Editing a minibinder against a Shewanella algae DKNYY domain-containing protein

Target, the DKNYY domain-containing protein from Shewanella algae: MKGVQPDVVQLYSEYLLSDGLSLYYRGKKFSRVMLENFEYLGHHYFSIAGQLYRHDRELKNAKSQSVYQSNCRFISAECLALNNGRVIYRNLLQNKQLDGASLVVFNHYFAKDGKHVYCIDWNDRFHVIAEADPKTFHAPDFRQDVKLQQKGHDKQRTFDWRQLLPEPEYS

Starting binder: VTPSGKTDLEVELDIEREEAIIQLTRAKKLNQYLAYKASQDGGLKELAEAFQKMADTLQEIIEILE

In silico complex, binder last:
């Protein structure tokens, strides 16, 4: 690679490295990248000047108020709690209601934090399940059959993911 | 060749596979929801079955890609 300075090469993932001057993805230089504003977060997530990326793609509406995310926490390989407590799930910044510090993601259908239980819709957005008790709520993990993952339980009720999403106005 | 020894094509395919899994999962979940909603109306039984078959097929494809 032209311009690479091998004595300071850092490898962040199979696809991402720096040479101390520039950032390279799949052997090609990112344009307009300043390494002093770059931070690799893990699981193919990184930030440049507060803007978040996954792989080589900018995450829409996902600009951190902080330049650095050094205290971020992965809740799962696809779910990241930012320094300010905001949550990225896959490619989407979630609303401010989620508490990243206490968030647990059970599977692709259910999550909870210390205050609420959530269902995750087909657009990767989290929705509060008002009737569910976060203290006792549980759902099967990703290793279970997909149809079992769609059922969550607290002490009093079973919740079917298919029933929890907003109904059309005409229903 | 990347630091992992993968070719540029292998890296490209890995990235596109991950994005495909995300999009297929979203489509699967939509079809699961639509199948359920259609099943609540007895006149829509064939439609409900079609949505569920689509969701099941999408799940099979996701498992192949993973």
């Amino acid at each position: 690679m032209k311009g690479v300075q091998p004595d300071v090469v850092q490898l962040y993932s199979e696809y991402l490295l720096s040479d101390g001057l520039s950032l390279y993805y799949r052997g090609k230089k990112f344009s307009r990248v300043m390494l002093e504003n770059f931070e690799y977060l893990g699981h193919h997530y990184f930030s440049i000047a507060g803007q978040l990326y996954r792989h080589d793609r900018e995450l829409k509406n996902a600009k951190s108020q902080s330049v650095y995310q050094s205290n971020c926490r992965f809740i799962s390989a696809e779910c990241l709690a930012l320094n300010n407590g905001r949550v990225i799930y896959r490619n989407l910044l979630q609303n401010k209601q989620l508490d990243g510090a206490s968030l647990v993601v059970f599977n692709h259908y259910f999550a909870k934090d210390g205050k609420h239980v959530y269902c995750i819709d087909w657009n990767d957005r989290f929705h509060v399940i008002a009737e569910a008790d976060p203290k006792t709520f549980h759902a099967p993990d990703f290793r279970q059959d997909v149809k079992l993952q769609q059922k969550g339980h607290d002490k009093q009720r079973t919740f079917d993911w298919r029933q929890l999403l907003p109904e059309p106005e005409y229903s | 060749v990347t630091p992992s020894g993968k070719t540029d094509l292998e890296v490209e395919l890995d990235i596109e596979r991950e994005e495909a899994i995300i999009q297929l999962t979203r489509a699967k979940k939509l079809n699961q929801y639509l199948a359920y909603k259609a099943s609540q109306d007895g006149g829509l039984k064939e439609l409900a079955e079609a949505f569920q078959k689509m969701a099941d097929t999408l799940q099979e494809i996701i498992e192949i890609l993973e």

Every structure and effect described here comes from computational prediction rather than measurement.

The first mutant, Y36H, is a predicted loss. Y36, on the binder's first helix, lies against target R162 and Q163 and hydrogen bonds to Q163. Histidine keeps the packing but loses that bond, and although binder S4 gains a bond to target E14, the smaller, more polar ring may suit this surface less well.

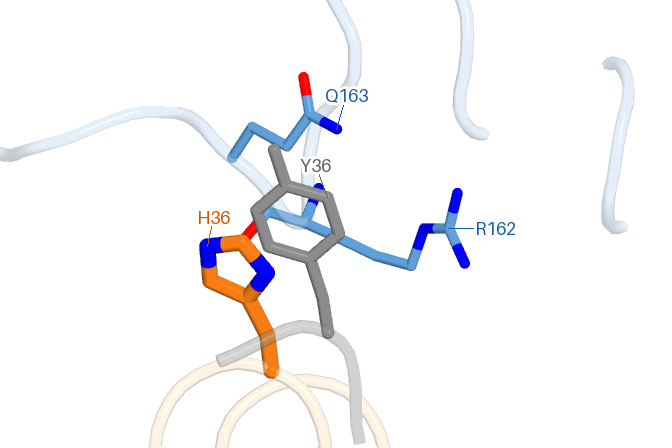
Y36H beside target R162 and Q163, with the old side chain gray, the new one orange and target residues blue. Each close-up shows one of several predicted models, with close polar atoms joined by dashes; a bond that most other predictions lack is treated as absent in the text.

With P3R and E18H together, the modelled interface deteriorates. In the binder's opening loop, arginine gives up proline's contact with target L11. On the first helix, H18 trades glutamate's hydrogen bond to target H55 for packing there and a bond to target R54. Binder I22 and R26 also lose packing on target R90 and D124. Either edit could be responsible.

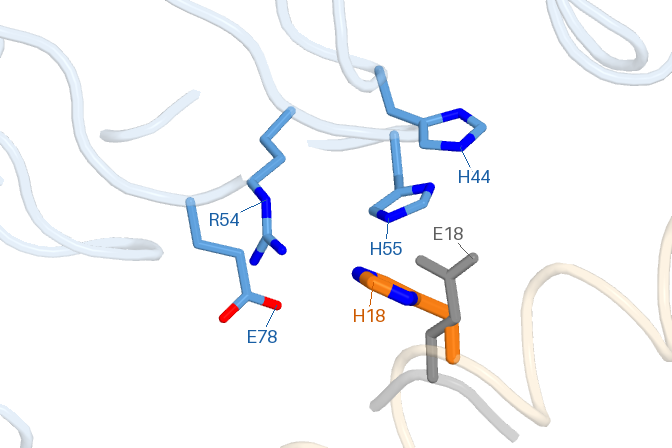
E18H among target H44, R54, H55 and E78.

Pairing S4H with K6N lowers predicted affinity. Binder S4, in the loop, touches target E14, while K6, early in the first helix, forms a salt bridge with it. Neither replacement holds a steady contact, so losing this small anchor probably explains the result.

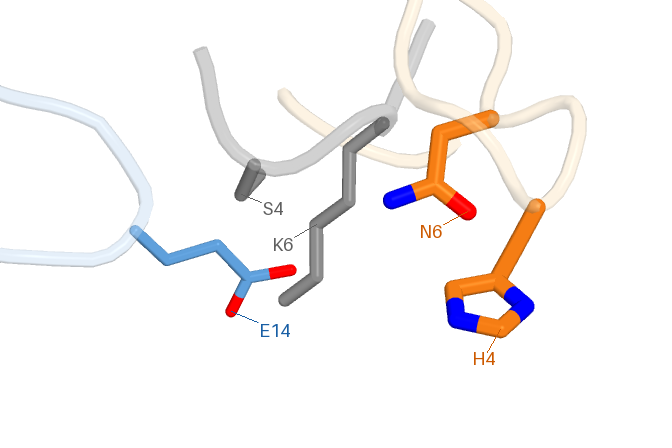
S4H and K6N near target E14, with the old binder overlaid on the new pose.

The V11N, E19D mutant is expected to be a weaker binder. N11 still rests on target Y15, but puts a polar group where valine offered a hydrophobic one. D19 keeps the salt bridge to target R57 but, being one carbon shorter, loses the hydrogen bond to target N91. Both are plausible costs.

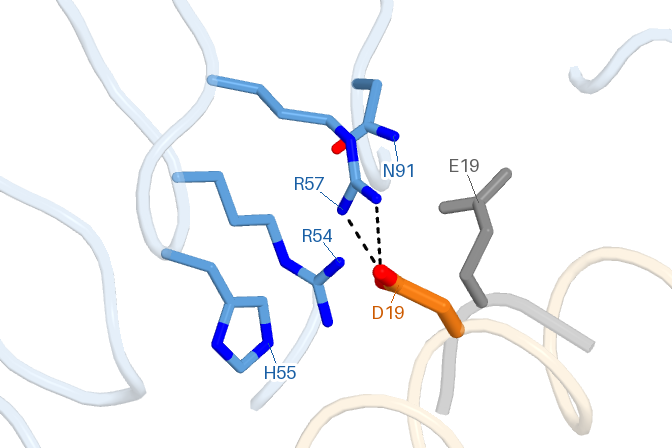
E19D with target R54, H55, R57 and N91.

K28R gives a predicted gain and becomes the current lead. Lysine and arginine both hydrogen bond from the first helix to target Y109, so the contacts do not explain the difference. Arginine's broad, flat tip may simply fit the site better.

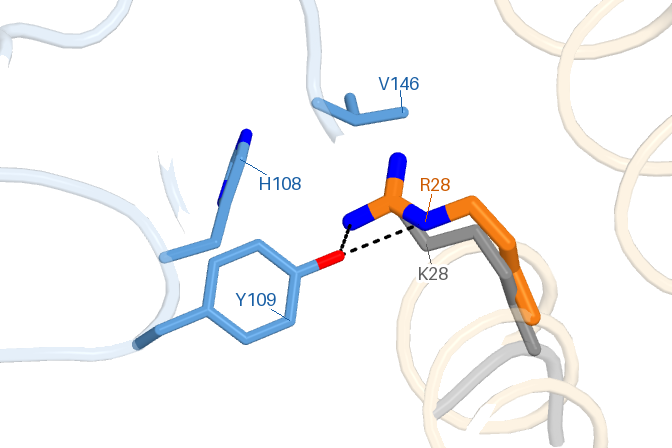
K28R beside target H108, Y109 and V146.

E12D leaves predicted affinity about level and is not kept. The shorter acid still forms a salt bridge with target R26, and also packs against it, so either length seems to serve.

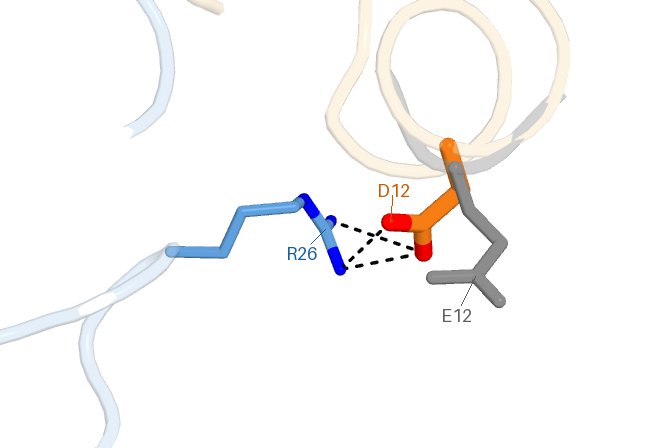
E12D facing target R26.

Combining R26Q and K29W brings a large predicted loss, and the mutant cannot be placed reliably on the target. In the current lead, binder R26 hydrogen bonds to target N123 and the backbone of W122, and touches D124. Binder K29 lies against target Y109, W122 and W161 while bonding to the backbone of H108, I120 and D121. Lysine suits such a pocket, with a slim hydrocarbon stem for the rings and a charged tip for backbone oxygens. Bulky tryptophan cannot reproduce this, although the paired edits leave the cause uncertain.

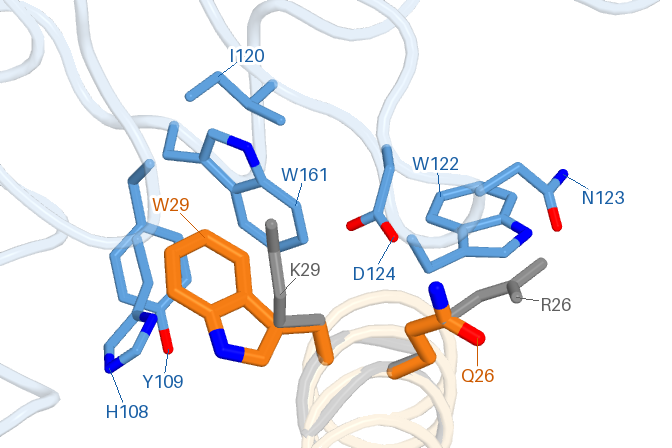
K29W and R26Q overlaid on the earlier design's pose, with target H108, Y109, I120, W122, N123, D124 and W161.

V11A with Y36F makes little predicted difference, and neither is carried forward. A11 still touches target Y15 and adds a hydrogen bond to it through the backbone. F36 packs on target R162 and Q163 without tyrosine's hydrogen bond, hinting that this bond is dispensable.

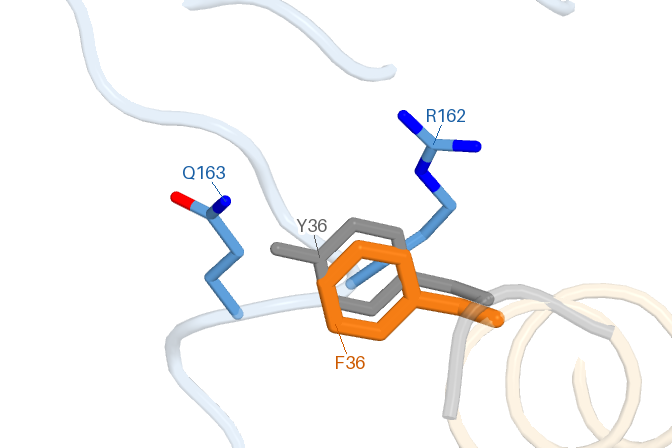
Y36F against target R162 and Q163.

Predicted affinity decreases with T2I and Y36M. Binder T2 only grazes target E14 from the loop, and isoleucine makes no lasting contact, though binder K6 now packs on that glutamate. M36 still touches target R162 and Q163 without bonding to Q163. Losing the flat ring may matter, but T2I could also contribute.

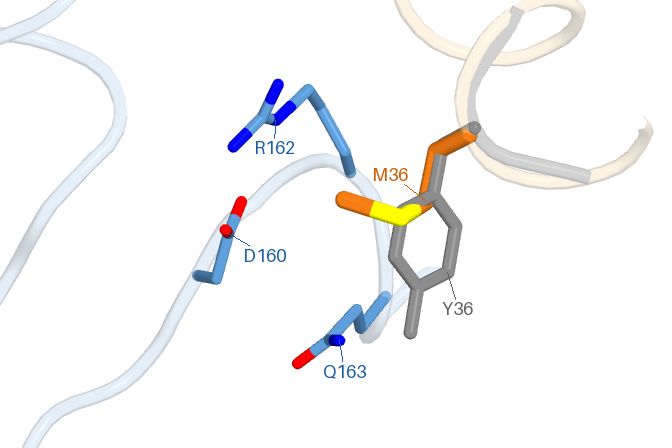
Y36M near target D160, R162 and Q163.

With R26Q and Q52E, the modelled interface improves, and this mutant becomes the current lead, retaining R28. Q26 gives up arginine's bonds to target W122 and N123, instead packing on W122 and D124 and hydrogen bonding to D124. On the second helix, E52 forms a salt bridge with target K147, where glutamine had no steady partner. Binder D14, I15 and E19 also gain contacts with target Y15, Y25 and N91, respectively. Neither edit can be credited alone, but glutamine's acceptance here points to K29W as the likelier cause of the earlier collapse.

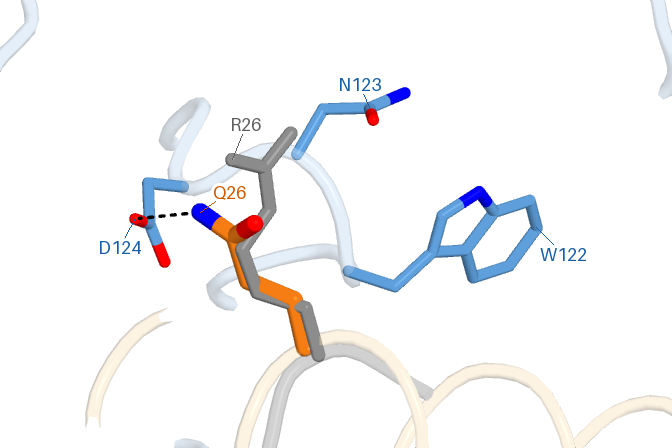
R26Q beside target W122, N123 and D124.

Predicted affinity is much lower for I22R with Y36L. R22 still packs on target R90, as isoleucine did, but brings positive charge close to target R54. Binder E19 loses its salt bridge to R54, and binder D14 and I15 lose contacts with target Y15 and H55. L36 keeps its packing on target R162 and Q163 but lacks the ring and hydrogen bond. Charge repulsion is a likely culprit, though leucine may add to the cost.

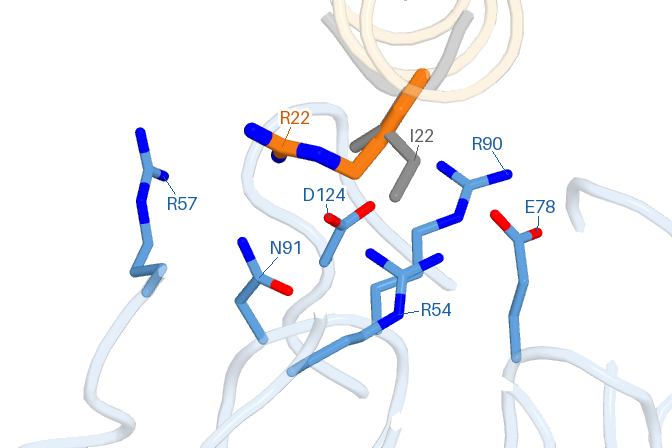
I22R among target R54, R57, E78, R90, N91 and D124.

E12D, tried on the current lead, is neutral in the prediction. E12 now only brushes target R26, and aspartate has no stable contact, so there seems little to lose. Binder D14's bond to target Y15 also disappears without evident cost.

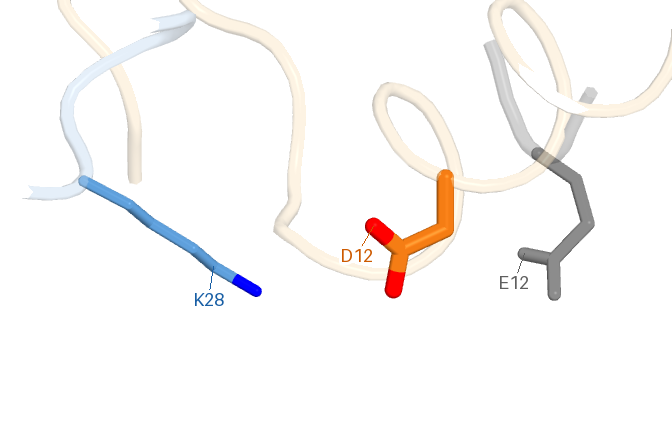
E12D near target K28, with the old binder overlaid on the new pose.

Y36F alone leaves the modelled interface about as good as before. The ring stays against target R162 and Q163 while the hydrogen bond goes. This isolates tyrosine's hydroxyl and suggests that it contributes little.

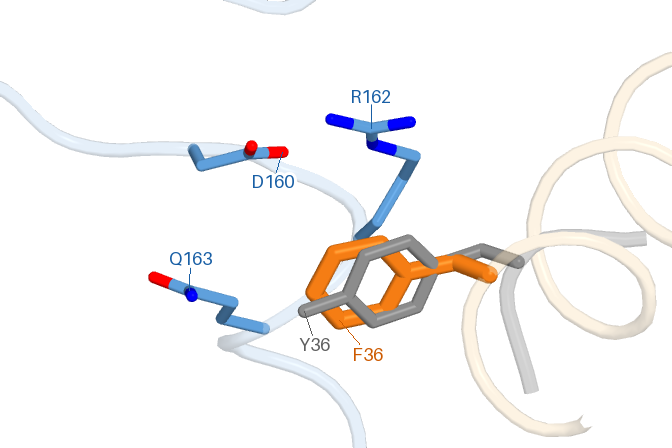
Y36F with target D160, R162 and Q163.

For Q23E, predicted affinity is essentially unchanged. Neither side chain at this first-helix position holds a target contact, so the added charge has no obvious partner.

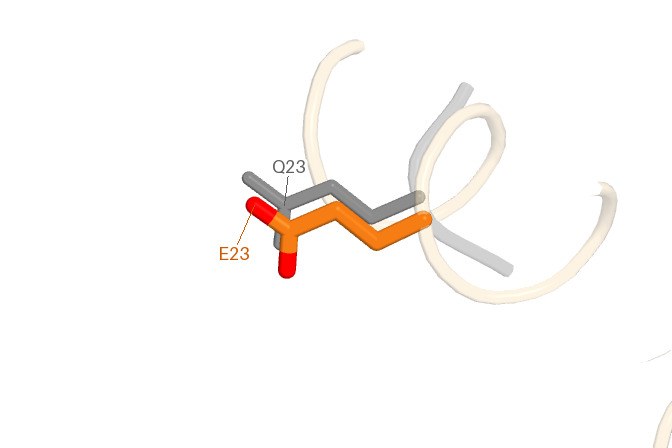
Q23E, with no target residue close enough to be drawn.

The Y33M mutant is expected to bind about as well as the current lead. Binder Y33 packs on target W122, W161 and L165, and methionine keeps all of these while also reaching R162. A flexible hydrophobic chain apparently covers this patch as well as a ring does.

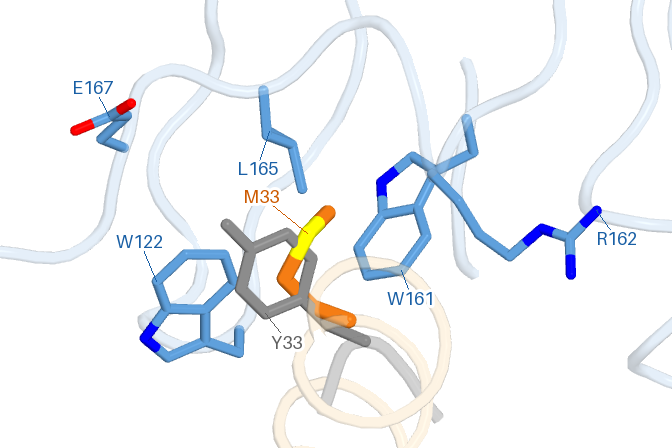
Y33M among target W122, W161, R162, L165 and E167.

Together, E12D and Y36F yield neither a predicted gain nor a loss, matching their separate results. D12 loses a faint contact with target R26, and F36 packs on target R162 and Q163 without the hydrogen bond. Binder Y33 gains a bond to the backbone of target P166, while binder D14 loses its bond to target Y15.

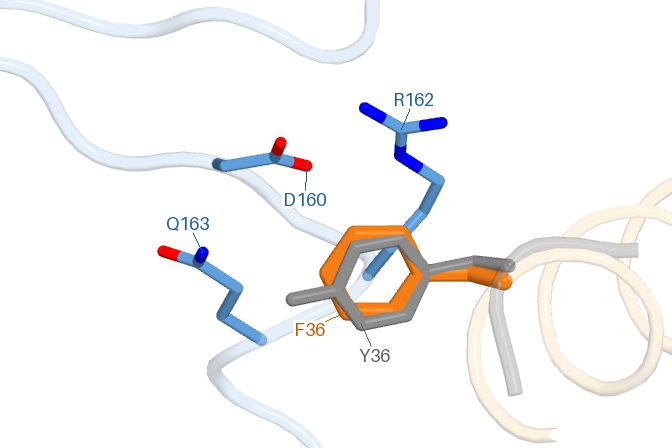
Y36F alongside target D160, R162 and Q163.

E18F is a predicted loss. In the current lead, binder E18 forms a salt bridge with target R54 and a hydrogen bond with H55, whereas phenylalanine merely packs on H55. Binder I15, E19 and T25 also lose contacts with target H55, N91 and H108. This basic, polar patch seems to prefer an acid, which fits the earlier mutant containing E18H.

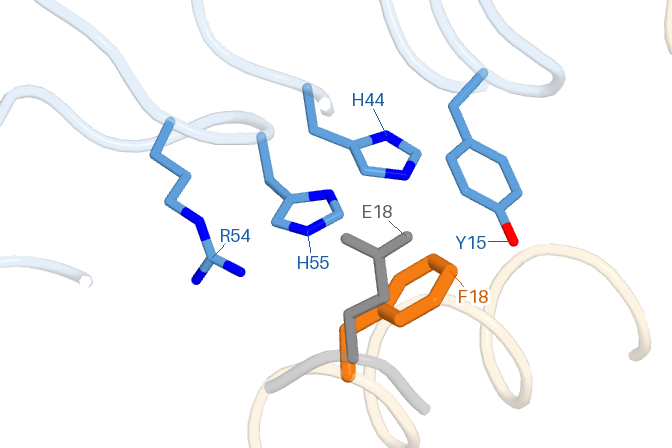
E18F among target Y15, H44, R54 and H55.

With Y36W, predicted affinity holds roughly steady, and the current lead stays. Tryptophan packs on target R162 and Q163 without bonding to Q163, and binder D14's bond to target Y15 is lost. Across the variants at position 36, a sizeable, largely hydrophobic aromatic ring appears to be the useful feature.

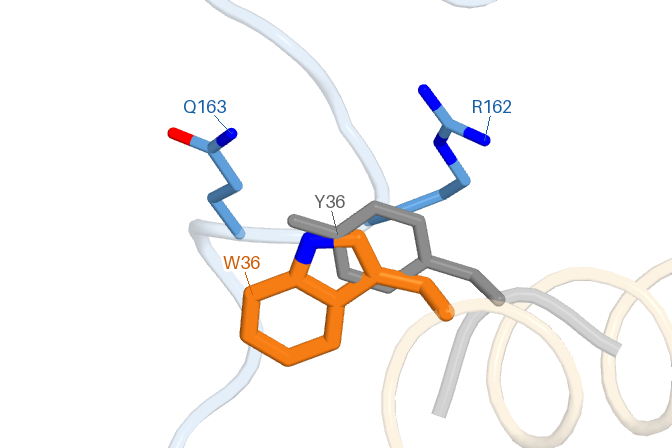
Y36W against target R162 and Q163.

The best design overall carries K28R, R26Q and Q52E. It has a confidently modelled interface and is expected to be a much stronger binder than the starting design.

Final binder: VTPSGKTDLEVELDIEREEAIIQLTQARKLNQYLAYKASQDGGLKELAEAFEKMADTLQEIIEILE

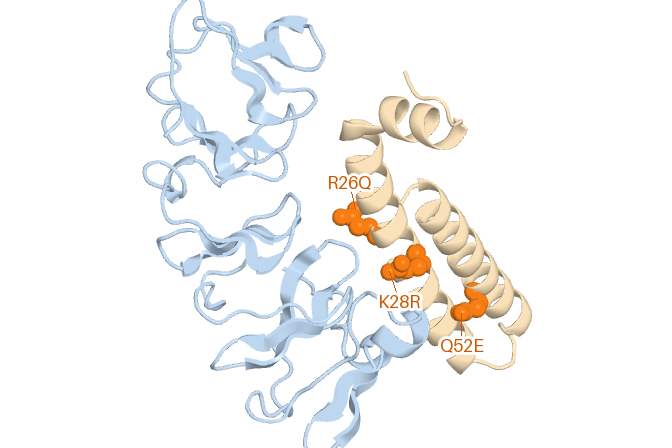
The final complex, with the target pale blue, the binder pale orange and side chains that differ from the start as orange spheres.

The predictions favor a binder whose first helix carries most of the interface. At its core, keep lysine at 29 to reach the target backbone among Y109, W122 and W161. Beside it, they favor arginine at 28 for target Y109, tyrosine or methionine at 33 for the hydrophobic patch, and tyrosine, phenylalanine or tryptophan at 36 for target R162 and Q163. Glutamine at 26, facing target D124, and glutamate at 52, pairing with target K147, are supported as a pair.

Toward the target's basic patch around R54, H55 and R90, the predictions favor glutamates at binder positions 18 and 19 and isoleucine at 22. Positions 12 and 23 tolerate the conservative edits tried. Avoid phenylalanine at 18 and histidine at 36. On the less certain evidence of paired edits, also avoid bulk at 29, positive charge at 22, a shorter acid at 19, non-aromatic side chains at 36, and stripping away the binder's N-terminal contacts with target E14.